# Interface mutations in a minibinder against an OmpR/PhoB-type domain

The target is an OmpR/PhoB-type domain-containing protein from Gammaproteobacteria.

Target sequence: MGIVPLKPNTWSLDKALELFFADKFADGQLISHAWLEWALNLPKPKTAQEMVNCQFVILDRVEQFKEALLTKHQIYIVSVRGQGYRIVPPSDQAFIAVDNAMRGVRREFNKCQEVMKNTRFAELDTDQAKRHTDAQVKVSALTGMVGKAKREVFGLFKA

Starting binder sequence: SRERLKNLILEFLEANGVDVEKAEKPVEEVLSEQSDRVIDKMLDILEDFKPEGLDLNIEELDELELTDDEEFVVFIIKFLIIIFKNN

Predicted starting complex, target first:
Amino acid sequence: MGIVPLKPNTWSLDKALELFFADKFADGQLISHAWLEWALNLPKPKTAQEMVNCQFVILDRVEQFKEALLTKHQIYIVSVRGQGYRIVPPSDQAFIAVDNAMRGVRREFNKCQEVMKNTRFAELDTDQAKRHTDAQVKVSALTGMVGKAKREVFGLFKA
Amino acid sequence: SRERLKNLILEFLEANGVDVEKAEKPVEEVLSEQSDRVIDKMLDILEDFKPEGLDLNIEELDELELTDDEEFVVFIIKFLIIIFKNN
Repeated sequence: MGIVPLKPNTWSLDKALELFFADKFADGQLISHAWLEWALNLPKPKTAQEMVNCQFVILDRVEQFKEALLTKHQIYIVSVRGQGYRIVPPSDQAFIAVDNAMRGVRREFNKCQEVMKNTRFAELDTDQAKRHTDAQVKVSALTGMVGKAKREVFGLFKA
Repeated sequence: SRERLKNLILEFLEANGVDVEKAEKPVEEVLSEQSDRVIDKMLDILEDFKPEGLDLNIEELDELELTDDEEFVVFIIKFLIIIFKNN
């Protein structure tokens, strides 16, 4: 019991791309969830147990579609929660790509700071405490650099 | 990488109260059906998350500013938790 197999339905990436271009989506336009379900022939689960396999199919097909649009056609799409995917105008593409990358970097530095913050300081001798403080200063400086780089990119694209 | 992803998923399930001895075979089976693209994507995403943090409500997820791919993967884990906690 648990995870129920889902019979694979068929789809074609080439057909999905053909449908995309036939509909003449503009930069900034939203690709709805309903359109994706139709064009990618996304499965419809009948039970909660089928949901896991459905999510795997959706992830695979959407990733193939996104990759093909980006690498073969230079069209970048991003999710709008609850609505679907928006076509990113070329003028915004670098900004959004950098923003996404910096969120991941910020998460890693926050994890690092939490580990250091939760050190058993009473068990450190003087040299060990100094090295710990030096590490905290370095991580804090790197975290600040990430924030500064993000602001500089935003400034470039605001004009 | 399938074996690494399986073990990582089981860590998330265990941290959320799931009996991993019951979940291991079903998880292994579903991963065996997935493409390498999907496996690699899930690994890339899950290595960044704390196992205890995946039981967040939708409002808390918005505060984390998740990408679409991260949301799909988080939902897979949440559905697995729901399924195996109800066993």

Every structure described here, and every gain, loss or neutral effect, is computed rather than measured.

## Helices 3 and 5 against the target's helical face

The first step introduces I76F+F79A in binder helix 5, where I76 rests on target Q55 and F56, and F79 on target M51 and Q55. The predicted binding verdict is steady, and the starting design remains the running best. F76 additionally reaches target V52, while A79 lies against target A48 and M51. Added bulk at one position may offset its loss at the other.

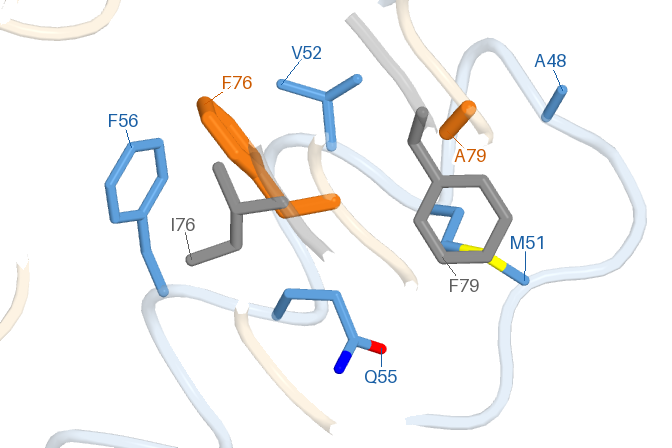
I76F+F79A beside target A48, M51, V52, Q55 and F56, with old side chains in gray, new ones in orange and target residues in blue. In every panel, a dashed line is a polar contact in that particular model; a bond that most other predictions lack is treated as absent in the text.

I76M+F79E replaces the same two binder residues, which share target Q55 as a neighbour. This pair is predicted to disfavor binding. The variant cannot be placed reliably on the target, but a flexible methionine and a charged glutamate plausibly suit this largely nonpolar patch less well.

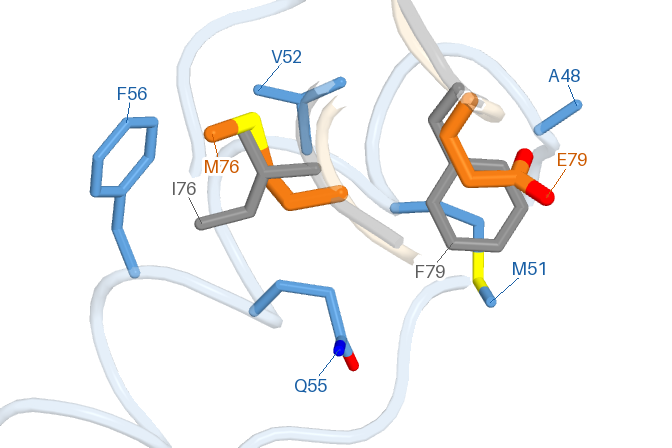
I76M+F79E laid onto the earlier design's pose, near target M51, V52, Q55 and F56.

K41R+D69F alters two salt bridges, from binder K41 to target E63 and from binder D69 to target K66. Modelled binding afterwards is far worse than that of the running best. No dependable pose emerges. Arginine preserves the charge at 41 whereas phenylalanine removes it at 69, making D69F the likelier cause, although this step does not separate them.

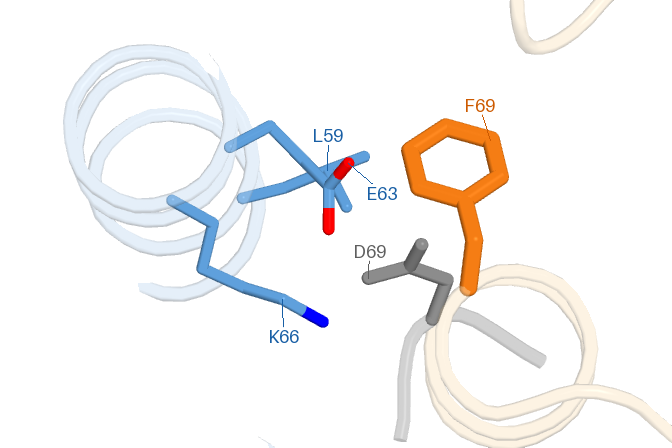
D69F with target L59, E63 and K66.

D69R changes only the aspartate, which pairs with target K66 but also lies near the like-charged target E63. With D69R, the binder is expected to grip the target far worse. Its new contacts are uncertain. The inference is that a short acid facing K66 is worth more than relief from repulsion by E63.

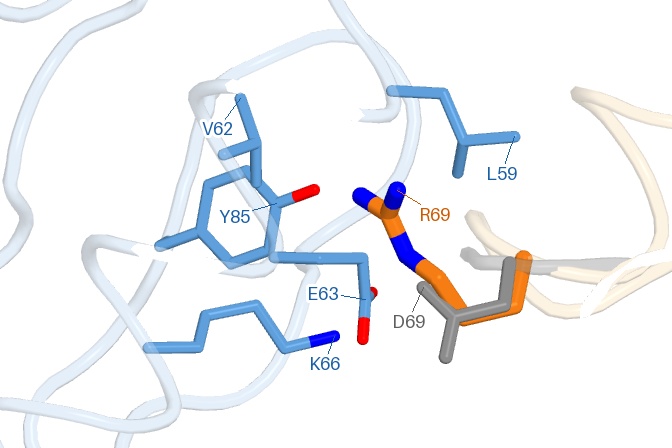
D69R laid onto the earlier design's pose, among target L59, V62, E63, K66 and Y85.

N16Q+I76F combines a mutation in binder helix 1, where N16 has no persistent target contact, with a ring in place of the isoleucine on target Q55 and F56. The binder bearing both is predicted to stick worse than the running best, and its placement is unresolved. F76 may need the room that F79A provides in the first step, though an effect of N16Q cannot be excluded.

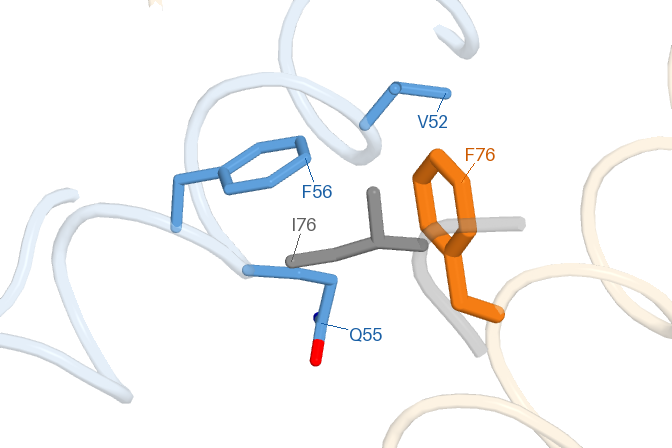
I76F beside target V52, Q55 and F56.

I58V+I76V shortens two binder isoleucines: I58 in helix 4, which makes no lasting contact with the target, and I76, against target Q55 and F56. The computed verdict is that binding worsens. No trustworthy structure shows why. Valine may underfill the space at 76, or the mutation at 58 may loosen the binder's own packing.

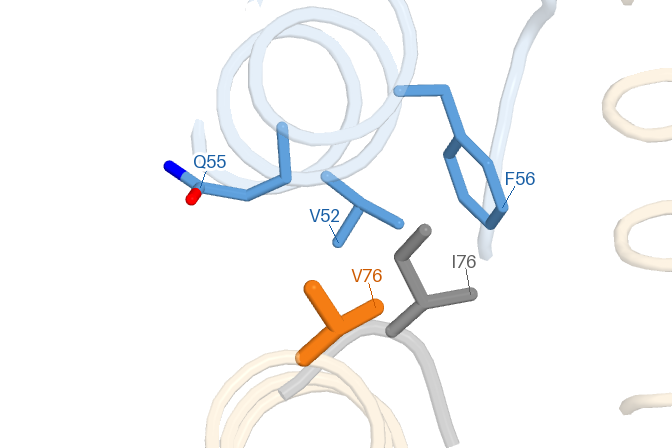
I76V beside target V52, Q55 and F56.

V38R+L80A involves both helices, since binder V38 touches target F56 and D60, and binder L80 touches target I3 and V52. Together the mutations are predicted to disfavor binding strongly, leaving no well-defined pose. Although arginine could pair with D60, a long charged group beside F56 may be costly, and alanine gives up nonpolar surface. Either could be responsible.

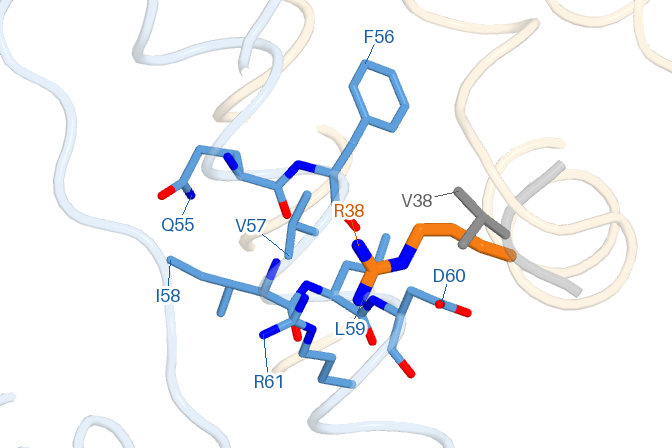
V38R laid onto the earlier design's pose, with target residues Q55 through R61.

## The loops and the start of helix 5

T67D+D68S shifts an acid one position along the binder. Loop residue T67 has no regular target partner, while D68 hydrogen-bonds to target S79 and leans on Y85. Predicted binding after T67D+D68S is better than that of the running best, and both mutations are carried forward.

D67 now lies against target S79. S68 hydrogen-bonds to target H33 and the backbone of G84, keeping contact with Y85. Elsewhere, binder V38 gains target L59, while binder D62 loses its salt bridge to target R81. A small hydroxyl probably fits this polar site better than a carboxylate, but the credit belongs to the pair.

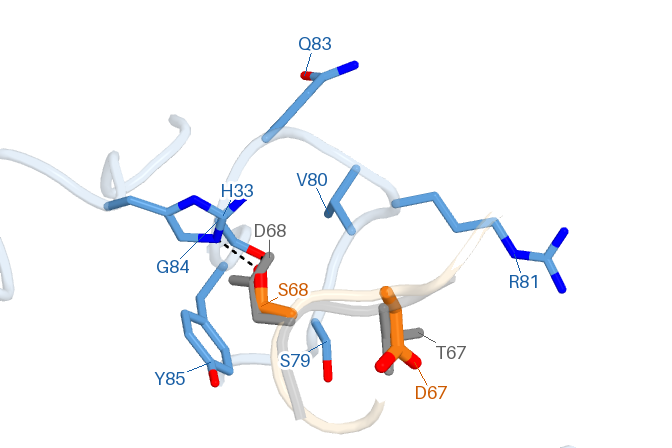
T67D+D68S with the old binder laid onto the new pose, near target H33, S79, G84 and Y85.

S35P replaces the serine just before binder helix 3, which hydrogen-bonds to target D60. With S35P, the modelled grip is about the same, and the mutation is not kept. Proline only grazes D60, and binder R37 loses its salt bridge to target E67. These polar contacts may contribute little, or proline's rigidity may compensate for them.

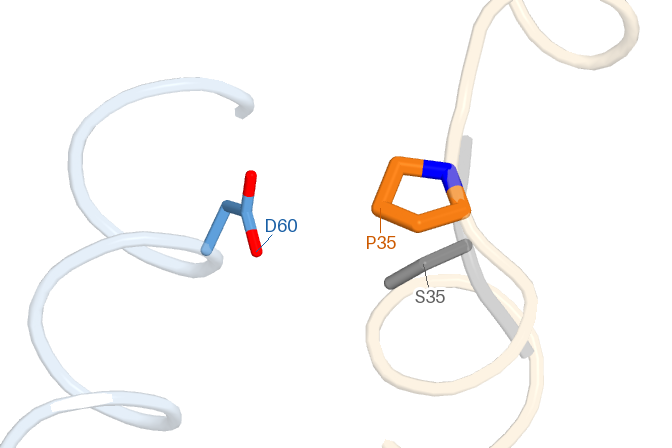
S35P next to target D60.

S68A+D69H changes the binder serine bonded to target H33 and G84, and the aspartate that now engages target Y85 as well as K66. The binder bearing this pair is expected to stick far worse than the running best. No reliable complex is obtained. The result fits the earlier replacements of D69, though losing the serine hydroxyl may also matter.

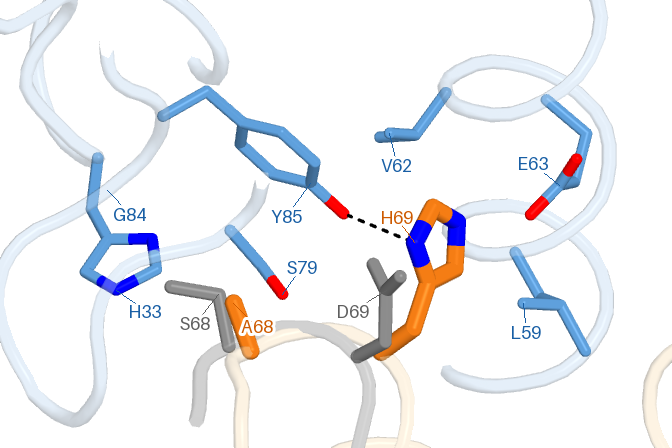
S68A+D69H among target H33, E63, S79, G84 and Y85.

## Around target F56 and L59

Q34R+I76F mutates two binder residues that touch target F56, one from a loop and one from helix 5. The predicted verdict is greatly worsened binding. With the geometry undetermined, contacts offer no explanation. The drop exceeds those of the other I76F variants, which hints that arginine at 34 adds a penalty, perhaps through crowding.

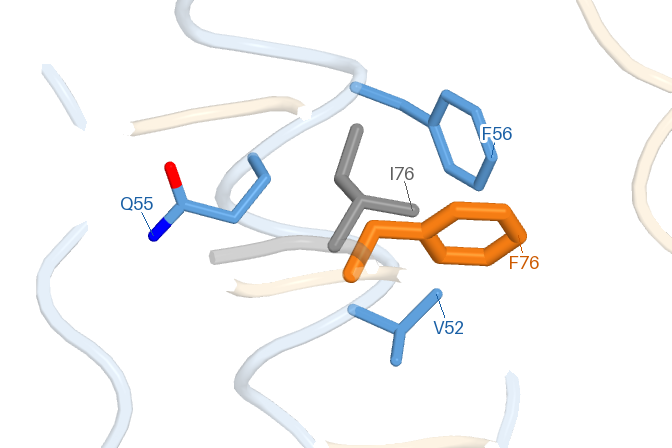
I76F with target V52, Q55 and F56.

F72I replaces a ring in binder helix 5 that, in the running best, contacts target I58. This mutation is predicted to favor binding, and it joins the running best. I72 nestles against target Q55, I58 and L59, and binder S68 and D69 gain backbone hydrogen bonds with target S79. The compact, branched side chain probably fits the helical surface more closely and lets the start of helix 5 settle.

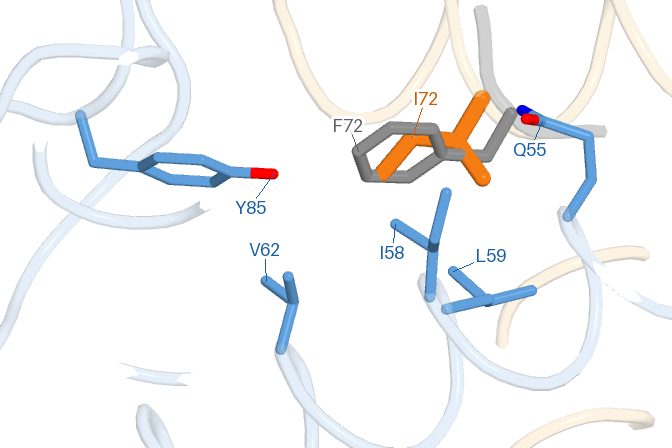
F72I among target Q55, I58, L59, V62 and Y85.

## The rim of the interface

E47W+L66F introduces two aromatic residues. Binder E47 lies along target R107 and forms a salt bridge with K111, close to the like-charged E108, while binder L66 only brushes target R81 and G82. Computed binding after these mutations is worse than that of the running best.

W47 retains the packing without the salt bridge, and F66 reaches target H33, L42, I58 and Y85. Meanwhile, binder D48 loses its salt bridge to target R103, and binder E65 and D67 lose packing against target R81 and S79, respectively. Lost charge pairing and a rearranged loop may outweigh the new aromatic contacts.

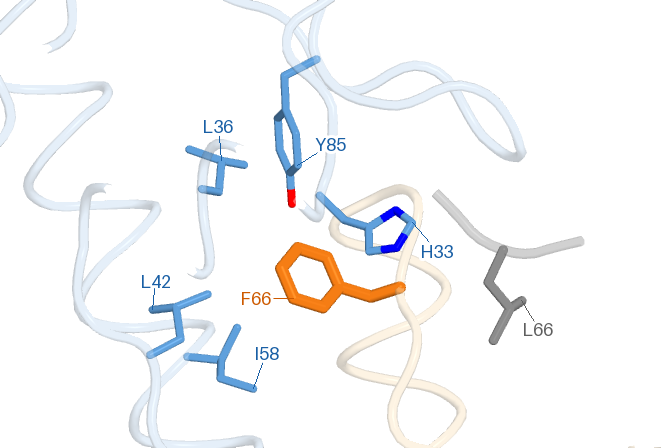
L66F with the old binder laid onto the new pose, near target H33, L36, L42, I58 and Y85.

D67E lengthens the binder loop acid that hydrogen-bonds to target S79 and touches V80. With D67E, the binder is predicted to grip about as well, so D67 stays. E67 lies against target G82 and forms a backbone-to-backbone hydrogen bond with G84. Binder E71 gains a bond to the backbone of target G82, but binder S68 loses its bond to target H33. One polar network seems to be traded for a comparable one.

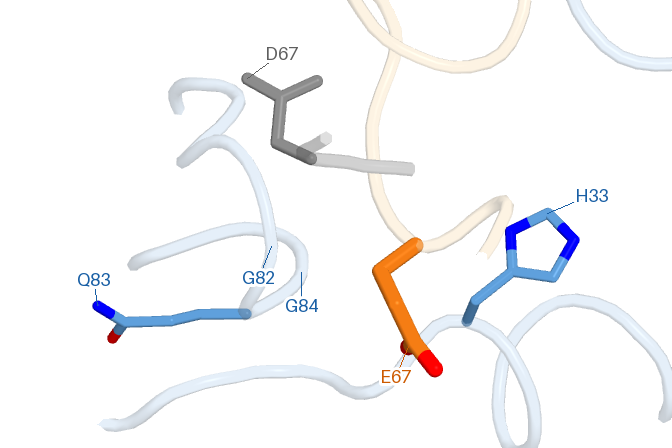
D67E with the old binder laid onto the new pose, near target H33, G82, Q83 and G84.

P51E+L80V replaces a proline in binder helix 3 that has no consistent target contact, and the helix 5 leucine lying on target I3 and V52. The binder bearing both is predicted to stick better than the running best, and both are kept.

E51 forms a salt bridge with target R106 and a hydrogen bond with N110. V80 retains target V52, while binder I83 and F84 gain target I3 and G2, respectively. The acid plausibly complements this basic stretch, and valine may let the helix end approach more closely, but neither mutation is tested alone.

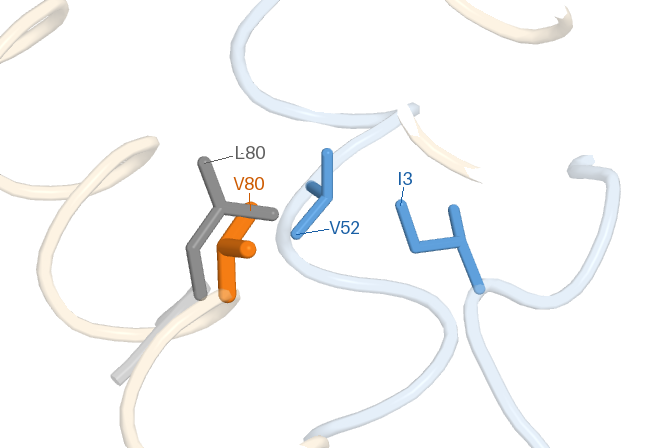
L80V beside target I3 and V52.

## The interface as a whole

The overall best design carries P51E+T67D+D68S+F72I+L80V. Its predicted binding is far better than that of the start, and its interface is modelled with confidence.

Final binder sequence: SRERLKNLILEFLEANGVDVEKAEKPVEEVLSEQSDRVIDKMLDILEDFKEEGLDLNIEELDELELDSDEEIVVFIIKFVIIIFKNN

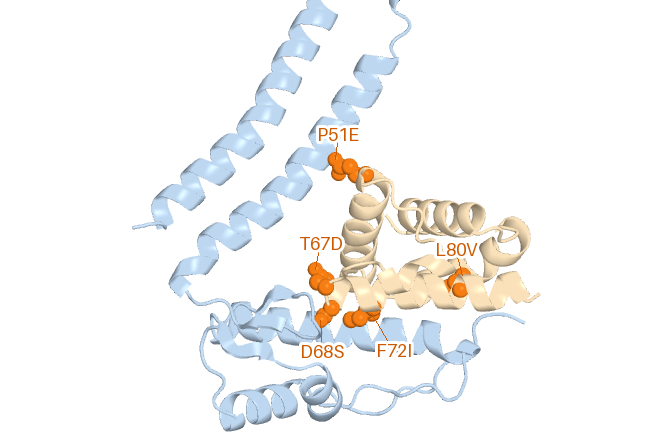
The whole final complex, with the target in pale blue, the binder in pale orange and side chains that differ from the start as orange spheres.

The predictions favor moderately sized nonpolar side chains against the target helix from V52 to L59. Isoleucine at binder position 72 has direct support, whereas the case for V38, I76 and V80 rests on paired mutations. Beside this patch, they favor aspartate at binder position 69, facing target K66 and Y85, with a small hydroxyl at 68 and an acid at 67 against target S79 through G84. Acids at binder positions 47 and 51 appear to suit target R106, R107 and K111.

The clearest thing to avoid is an aromatic or basic replacement for binder D69, since every such variant is predicted to bind far worse. With less certainty, the predictions also argue against arginine at 34 or 38, glutamate at 79, resizing I76 while F79 is present, and pairing large aromatic residues at 47 and 66.